Mutating a nanobody against a KfrA domain protein

Our target is a protein from Burkholderiales that contains a KfrA N-terminal DNA-binding domain, and we may be looking at just one domain of it. The site is mostly helical surface, bordered by a short loop and the chain's C-terminal tail.

Here is the target: MTNQYPEVLARLRTDISLTVERLHAGTSPSEIANGLLAQGLTTMEIVIVFREATGASIRDLKGFGQWWSERGVTDRDAFDSWAAKAFLQ

And here is the starting nanobody: QVQLVESGGGLVQAGGSLRLSCAASGSIGSVLAQGWYRQAPGKQRELVATILRSGTAIYADSVKGRFTISRDNAKNTVYLQMNSLKPEDTAVYYCRHLDKDNKHYYDYWGQGTQVTVSS

Predicted complex (target, then binder):
Amino acid sequence: MTNQYPEVLARLRTDISLTVERLHAGTSPSEIANGLLAQGLTTMEIVIVFREATGASIRDLKGFGQWWSERGVTDRDAFDSWAAKAFLQ
Amino acid sequence: QVQLVESGGGLVQAGGSLRLSCAASGSIGSVLAQGWYRQAPGKQRELVATILRSGTAIYADSVKGRFTISRDNAKNTVYLQMNSLKPEDTAVYYCRHLDKDNKHYYDYWGQGTQVTVSS
């Protein structure tokens, strides 16, 4: 697995751009994350999308997995409250 | 606040080239997306090109291969190089900056610059 990060960013560019616009418009992070999962993105790809769409640091995103599973967000209110404190407010 | 100053528009014959510039000044946060939109008379404003925080560019299908978006971070300026211009590219072109300061999103638009492509 040599460095494929630039290729990943290029592949995700539309998802990143749309996520920027949706977060700006006030769409809940849990709705966005669940939608990206339904589109077939992996958990790592979804974290990358949020990092690029928010400018958040690794520290700010440490809580992403706290209310997250293979099937998506496990507690939407908790996830959204965490996200608001971590990178939206 | 951020102020955007667009330049480089004008009248050009089909097949020609123009380069648009958008200089940003003021309290610039962490830039998430910068780009160009255009609006022709009687039409909705449409995306032309966006450059993301990573430097990755997105283009409308109608301009792919002809237009190139780029930026100069030292001058806080974004450029749109428009080659092989067609009459259908005639529009007012708007610069957009979307940045984030701390946890707040700020969406800035220029006042627009006219591009007219004559046949």

Numbering runs sequentially along each chain, with no antibody scheme. Nothing here is measured: structures and binding effects alike are computational predictions.

At the start, the binder's CDR2 lies against the target's R13, I16 and S17 and reaches its E52. CDR3 gathers around the target's H24, forms a salt bridge to its E21 and extends to the tail. Each variant is compared with the parent sequence, meaning the best design so far.

We begin with R to K at position 53 and K to G at position 103. What this pair is predicted to do to binding is leave it about as is. Binder position 53 loses a salt bridge to target E52 but also escapes a like charge, target R51. Glycine gives up most of the lysine's hold on the tail, while binder S54 and T56 gain hydrogen bonds to target E52. Gains and losses may cancel, and the parent stays.

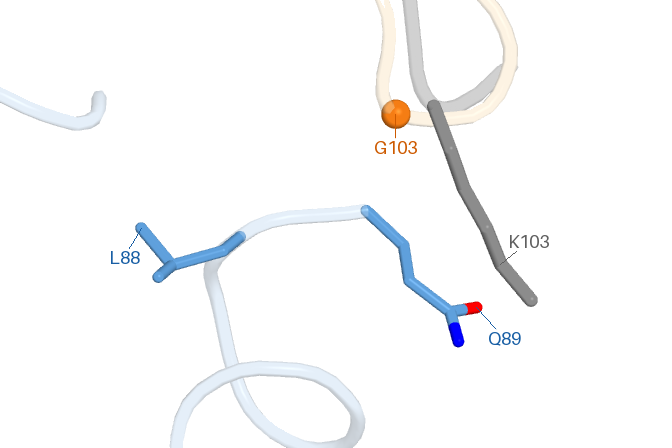
K to G at position 103 near target L88 and Q89, with the old binder overlaid on the new pose; in close-ups, old side chains are gray, new ones orange and target residues blue. Each close-up shows one of several predicted models, with close polar atoms joined by dashes; the discussion ignores those that don't recur across predictions.

If Y to P at position 106 is introduced, predicted binding stays about the same. The tyrosine has no steady contact, and the proline only grazes target H24. The binder shifts, its L52 leaving target R13 and I16 for E52, but with no net benefit we keep the parent.

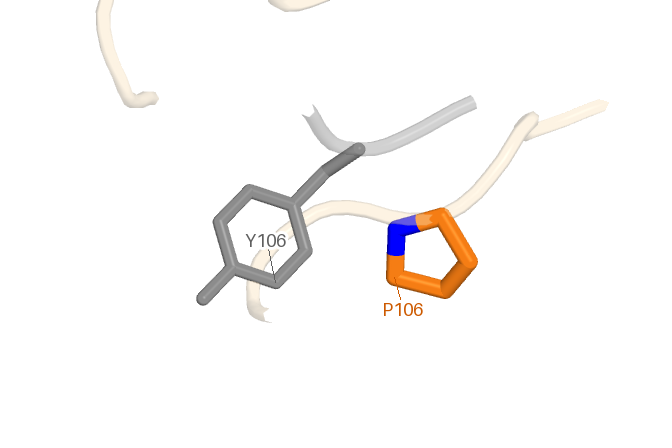
Y to P at position 106, with the old binder overlaid on the new pose.

Now take L to A at position 32 with Y to H at position 105. Next to the parent, this variant is predicted to bind far worse. In the parent, binder L32 rests on target A53, while Y105 lies against target H24 and hydrogen-bonds to the A53 backbone. Both replacements are smaller, and no reliable complex emerges. Lost packing is plausible, but we cannot separate the two mutations.

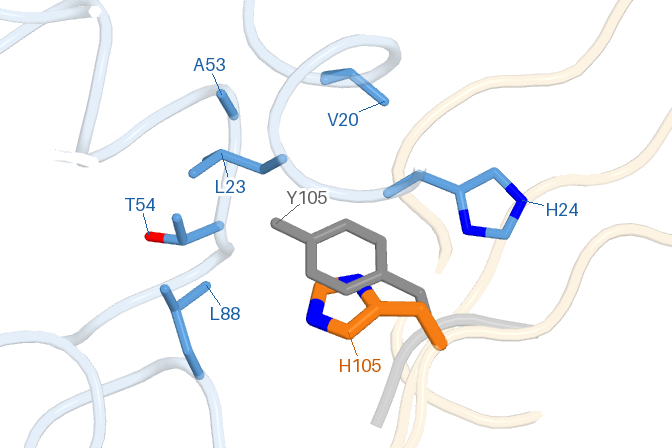
Y to H at position 105, overlaid on the parent's pose, with target V20, L23, H24, A53, T54 and L88.

A quick look at S to T at position 54 with K to G at position 103: the pair seems to help predicted binding. The serine only brushes target L9 and E52, whereas threonine hydrogen-bonds to E52 and packs against it. Glycine again loosens contact with the tail. The binder shifts, bringing its L52 and T56 onto target E52 and its T56 onto target L9. Threonine's extra methyl may steady that arrangement, though neither mutation is tested alone. Both enter the parent sequence.

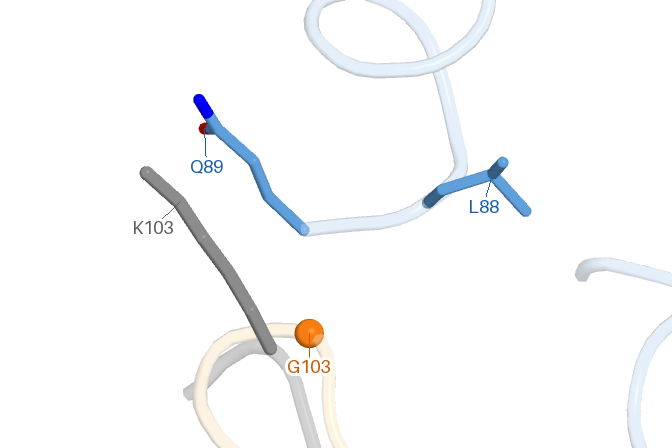
K to G at position 103 near target L88 and Q89, with the old binder overlaid on the new pose.

What L to F at position 98 does, by prediction, is weaken binding greatly. The parent's leucine sits against target H24, and with phenylalanine the binder finds no dependable placement. Aromatic rings can stack on histidine, but this one is probably too bulky for the space.

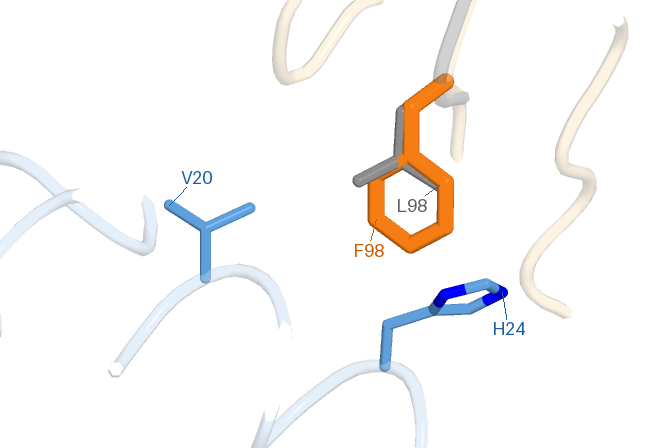
L to F at position 98, overlaid on the parent's pose, with target V20 and H24.

If we introduce L to K at position 52, binding is expected to weaken sharply. Binder L52 packs against target E52, so a salt bridge might seem possible, yet the lysine variant has no convincing pose. With target I16 and V20 nearby, this spot may be too greasy for a charge.

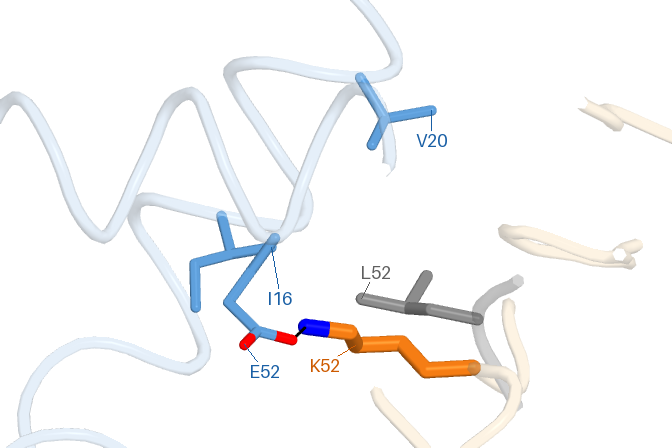
L to K at position 52, with target I16, V20 and E52.

Next to the parent, the variant with L to I at position 32 is predicted to bind better. Leucine leans on target T54, while isoleucine lightly touches target V20, A53 and T54. Binder K100 also loses a hydrogen bond to the backbone of target Q89. These contacts do not readily explain the gain, though branching nearer the backbone may fit better. We carry I32 forward.

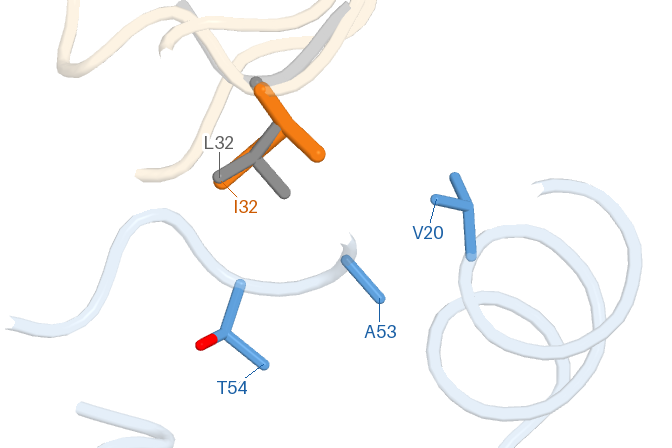
L to I at position 32, with target V20, A53 and T54.

Now L to A at position 52 with T to S at position 54: this seems to hurt predicted binding badly. Both parent residues press on target E52, and both mutations trim away carbon, leaving no trustworthy pose. Serine keeps a hydroxyl, so lost packing is the likelier cause, though each mutation's share is unknown.

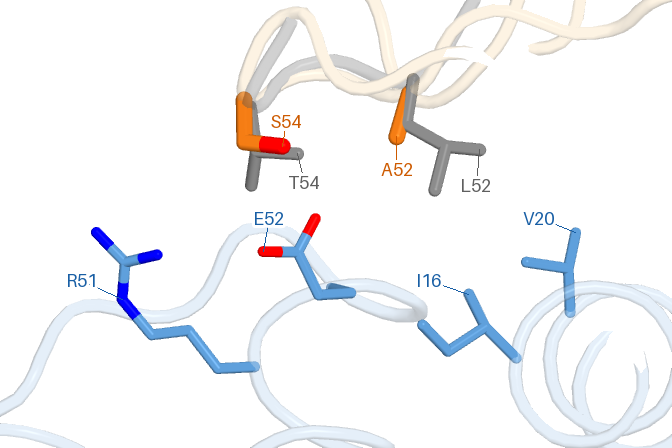
L to A at position 52 and T to S at position 54, overlaid on the parent's pose, with target I16, V20, R51 and E52.

We return to L to F at position 98, now with I32 in place. What it does to predicted binding is again weaken it severely. Leucine's contact with target H24 gives way to an uncertain complex, so the change at position 32 has apparently made no room for the ring.

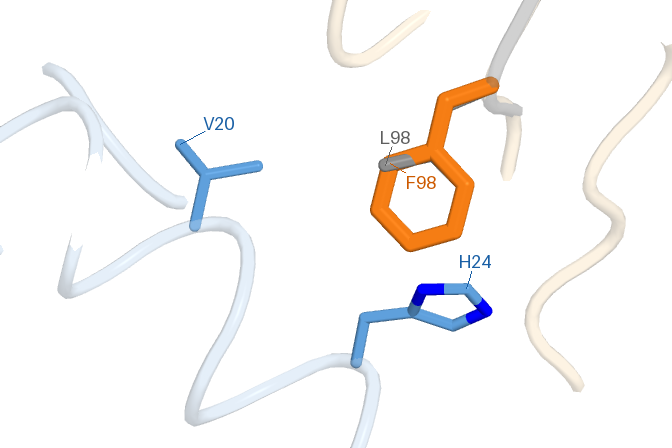
L to F at position 98, overlaid on the parent's pose, with target V20 and H24.

If L to F at position 52 goes in, modelled binding falls steeply. Leucine's packing on target E52 has no reliable counterpart in the variant. Phenylalanine is hydrophobic too, so greasiness alone appears insufficient, and size or shape probably matters as well.

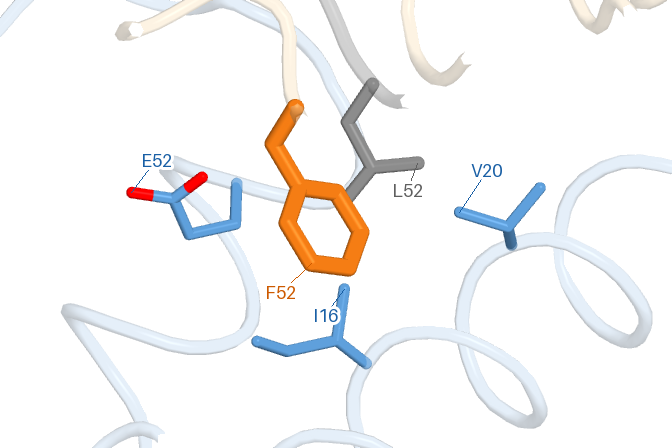
L to F at position 52, with target I16, V20 and E52.

Consider L to I at position 52 with R to F at position 96. Against the parent, this variant is predicted to bind much worse, and its placement is unresolved. One mutation reshapes the side chain resting on target E52, and the other removes the salt bridge to target E21. Either could be responsible.

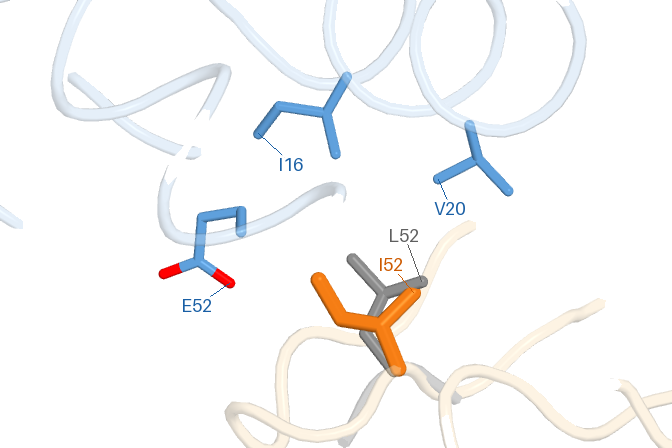
L to I at position 52, overlaid on the parent's pose, with target I16, V20 and E52.

A quick pass on K to T at position 100: it seems neutral for predicted binding. Here the lysine only skims target F87 and L88. Threonine skims L88, and binder Y105 picks up packing on that same leucine. There seems little to lose, and we retain the lysine.

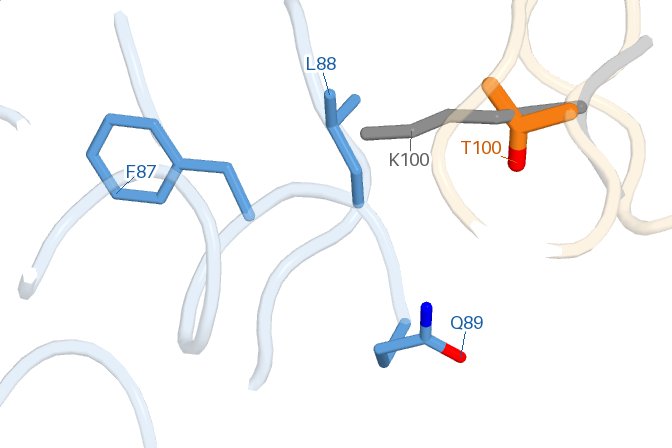
K to T at position 100, with target F87, L88 and Q89.

What R to S at position 53 does to computed binding is leave it roughly unchanged. In this parent the arginine rests on target G55 without a salt bridge, and serine makes only glancing contact with target T54 and G55. The long charged side chain appears dispensable, but the swap gains nothing and R53 stays.

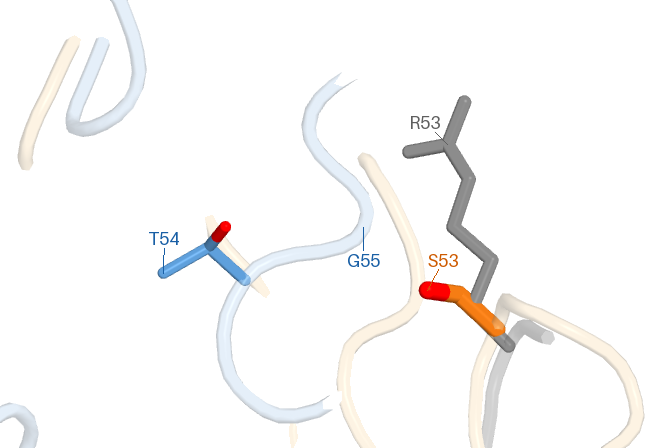
R to S at position 53, with target T54 and G55.

If G to R at position 103 is introduced, binding is expected to stay about the same. Glycine hardly reaches target L88, whereas arginine lies against target Q89. A contact with the very last residue, which is probably mobile, may be worth little. We keep the glycine.

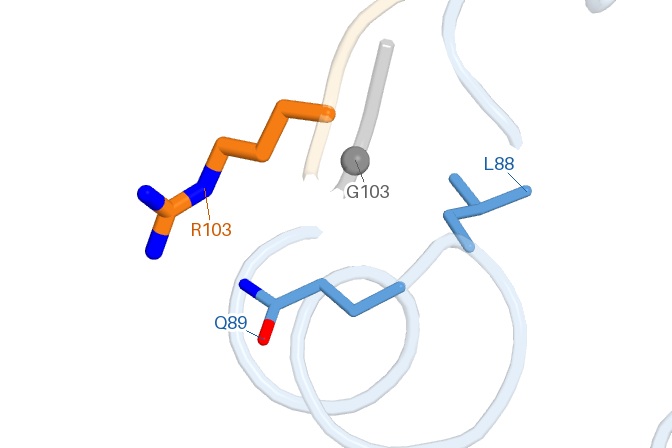
G to R at position 103, with target L88 and Q89.

Compared with the parent, the variant with D to L at position 101 is predicted to bind better. Neither residue makes steady contact with the target, so contacts do not explain this. Removing the negative charge might alter how CDR3 sits, but that is conjecture. L101 joins the parent sequence.

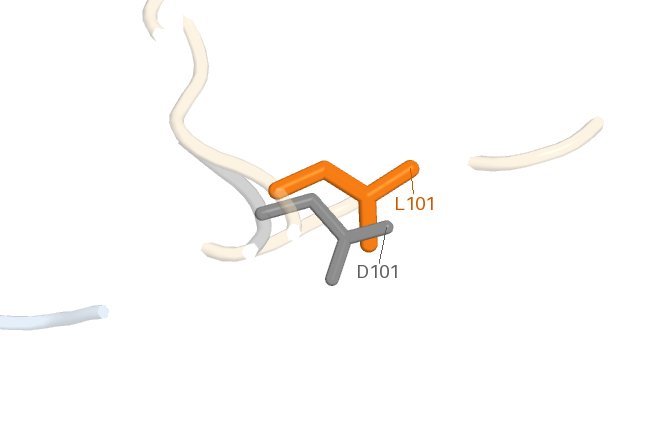
D to L at position 101, with no target residue close enough to draw.

On to L to Y at position 98: it seems very damaging to predicted binding. The leucine still lies on target H24, and tyrosine yields no credible complex. As with phenylalanine, a large flat ring probably cannot fit where leucine does.

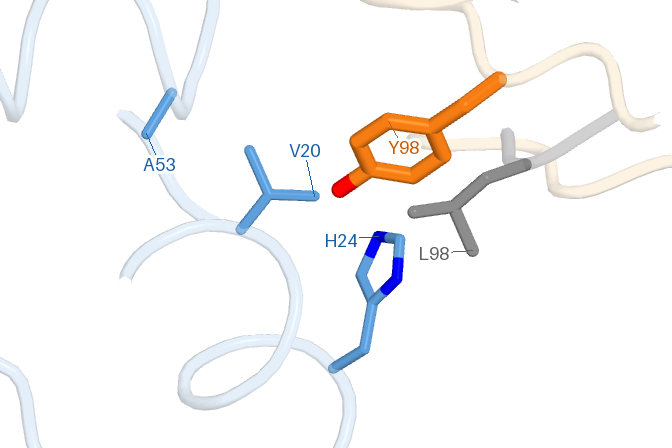
L to Y at position 98, overlaid on the parent's pose, with target V20, H24 and A53.

Take T to K at position 54 with K to T at position 100. What they do to predicted binding is weaken it drastically, leaving the pose in doubt. Binder T54 supplies a hydrogen bond and packing at target E52, which a long lysine may not reproduce. The mutation at position 100 was neutral earlier, which casts suspicion on position 54. However, in this parent K100 packs on target L88 and Q89 and hydrogen-bonds to the L88 backbone, so its loss could matter too.

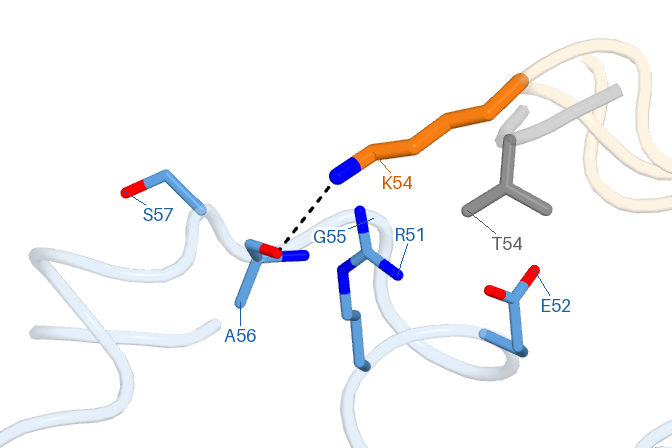
T to K at position 54, with target R51, E52, G55, A56 and S57.

If L to K at position 52 is introduced into this newer parent, predicted binding again drops sharply. Leucine's packing on target E52 is exchanged for no settled pose, which reinforces the inference that this spot needs a compact nonpolar side chain.

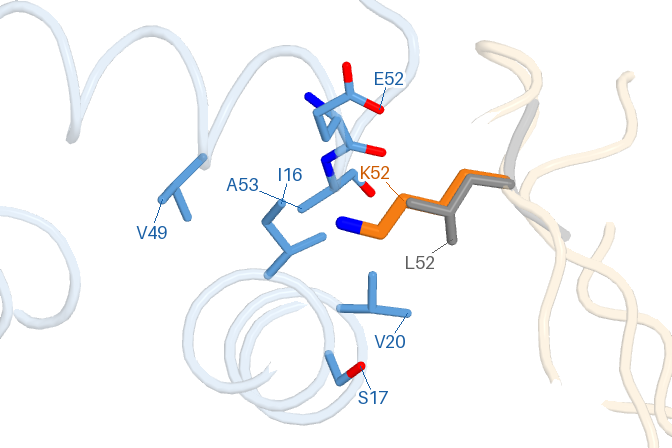
L to K at position 52, overlaid on the parent's pose, with target I16, S17, V20, V49, E52 and A53.

The best design overall carries L to I at position 32, S to T at position 54, D to L at position 101 and K to G at position 103. It is predicted to bind far better than the starting nanobody, and its interface is modelled with confidence.

Here is its sequence: QVQLVESGGGLVQAGGSLRLSCAASGSIGSVIAQGWYRQAPGKQRELVATILRTGTAIYADSVKGRFTISRDNAKNTVYLQMNSLKPEDTAVYYCRHLDKLNGHYYDYWGQGTQVTVSS

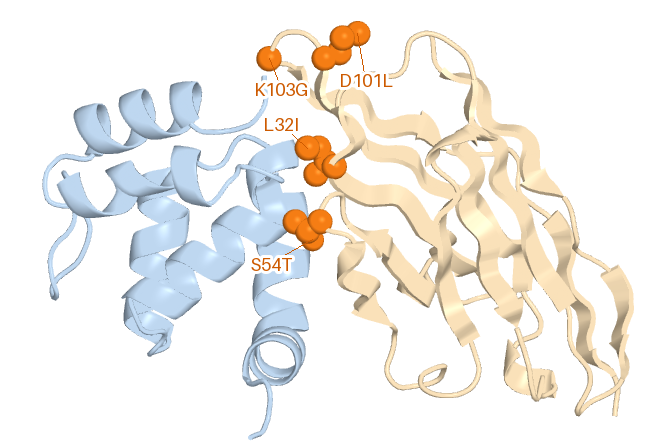
The final complex, target in pale blue and binder in pale orange, with side chains that differ from the start as orange spheres.

So what does this target want? The predictions favor two main contact patches. Around the target's E52, they favor binder L52 for packing, with T54 and T56 offering short side chains that hydrogen-bond to the glutamate. Around the target's H24, they favor binder L98, flanked by Y105 and D107. The final model also has binder I58 on target R13 and I16, and salt bridges from binder R96 to target E21 and from binder D61 to target R13, though none of these is tested alone.

Elsewhere on the binder, the predictions prefer isoleucine to leucine at position 32 and leucine to aspartate at position 101, for reasons the contacts leave open. Positions 53, 100, 103 and 106 tolerate the single mutations tried. They argue against aromatic rings at position 98 and lysine or phenylalanine at position 52, and, less directly, against shrinking the side chains at positions 52 and 54 together or putting lysine at position 54.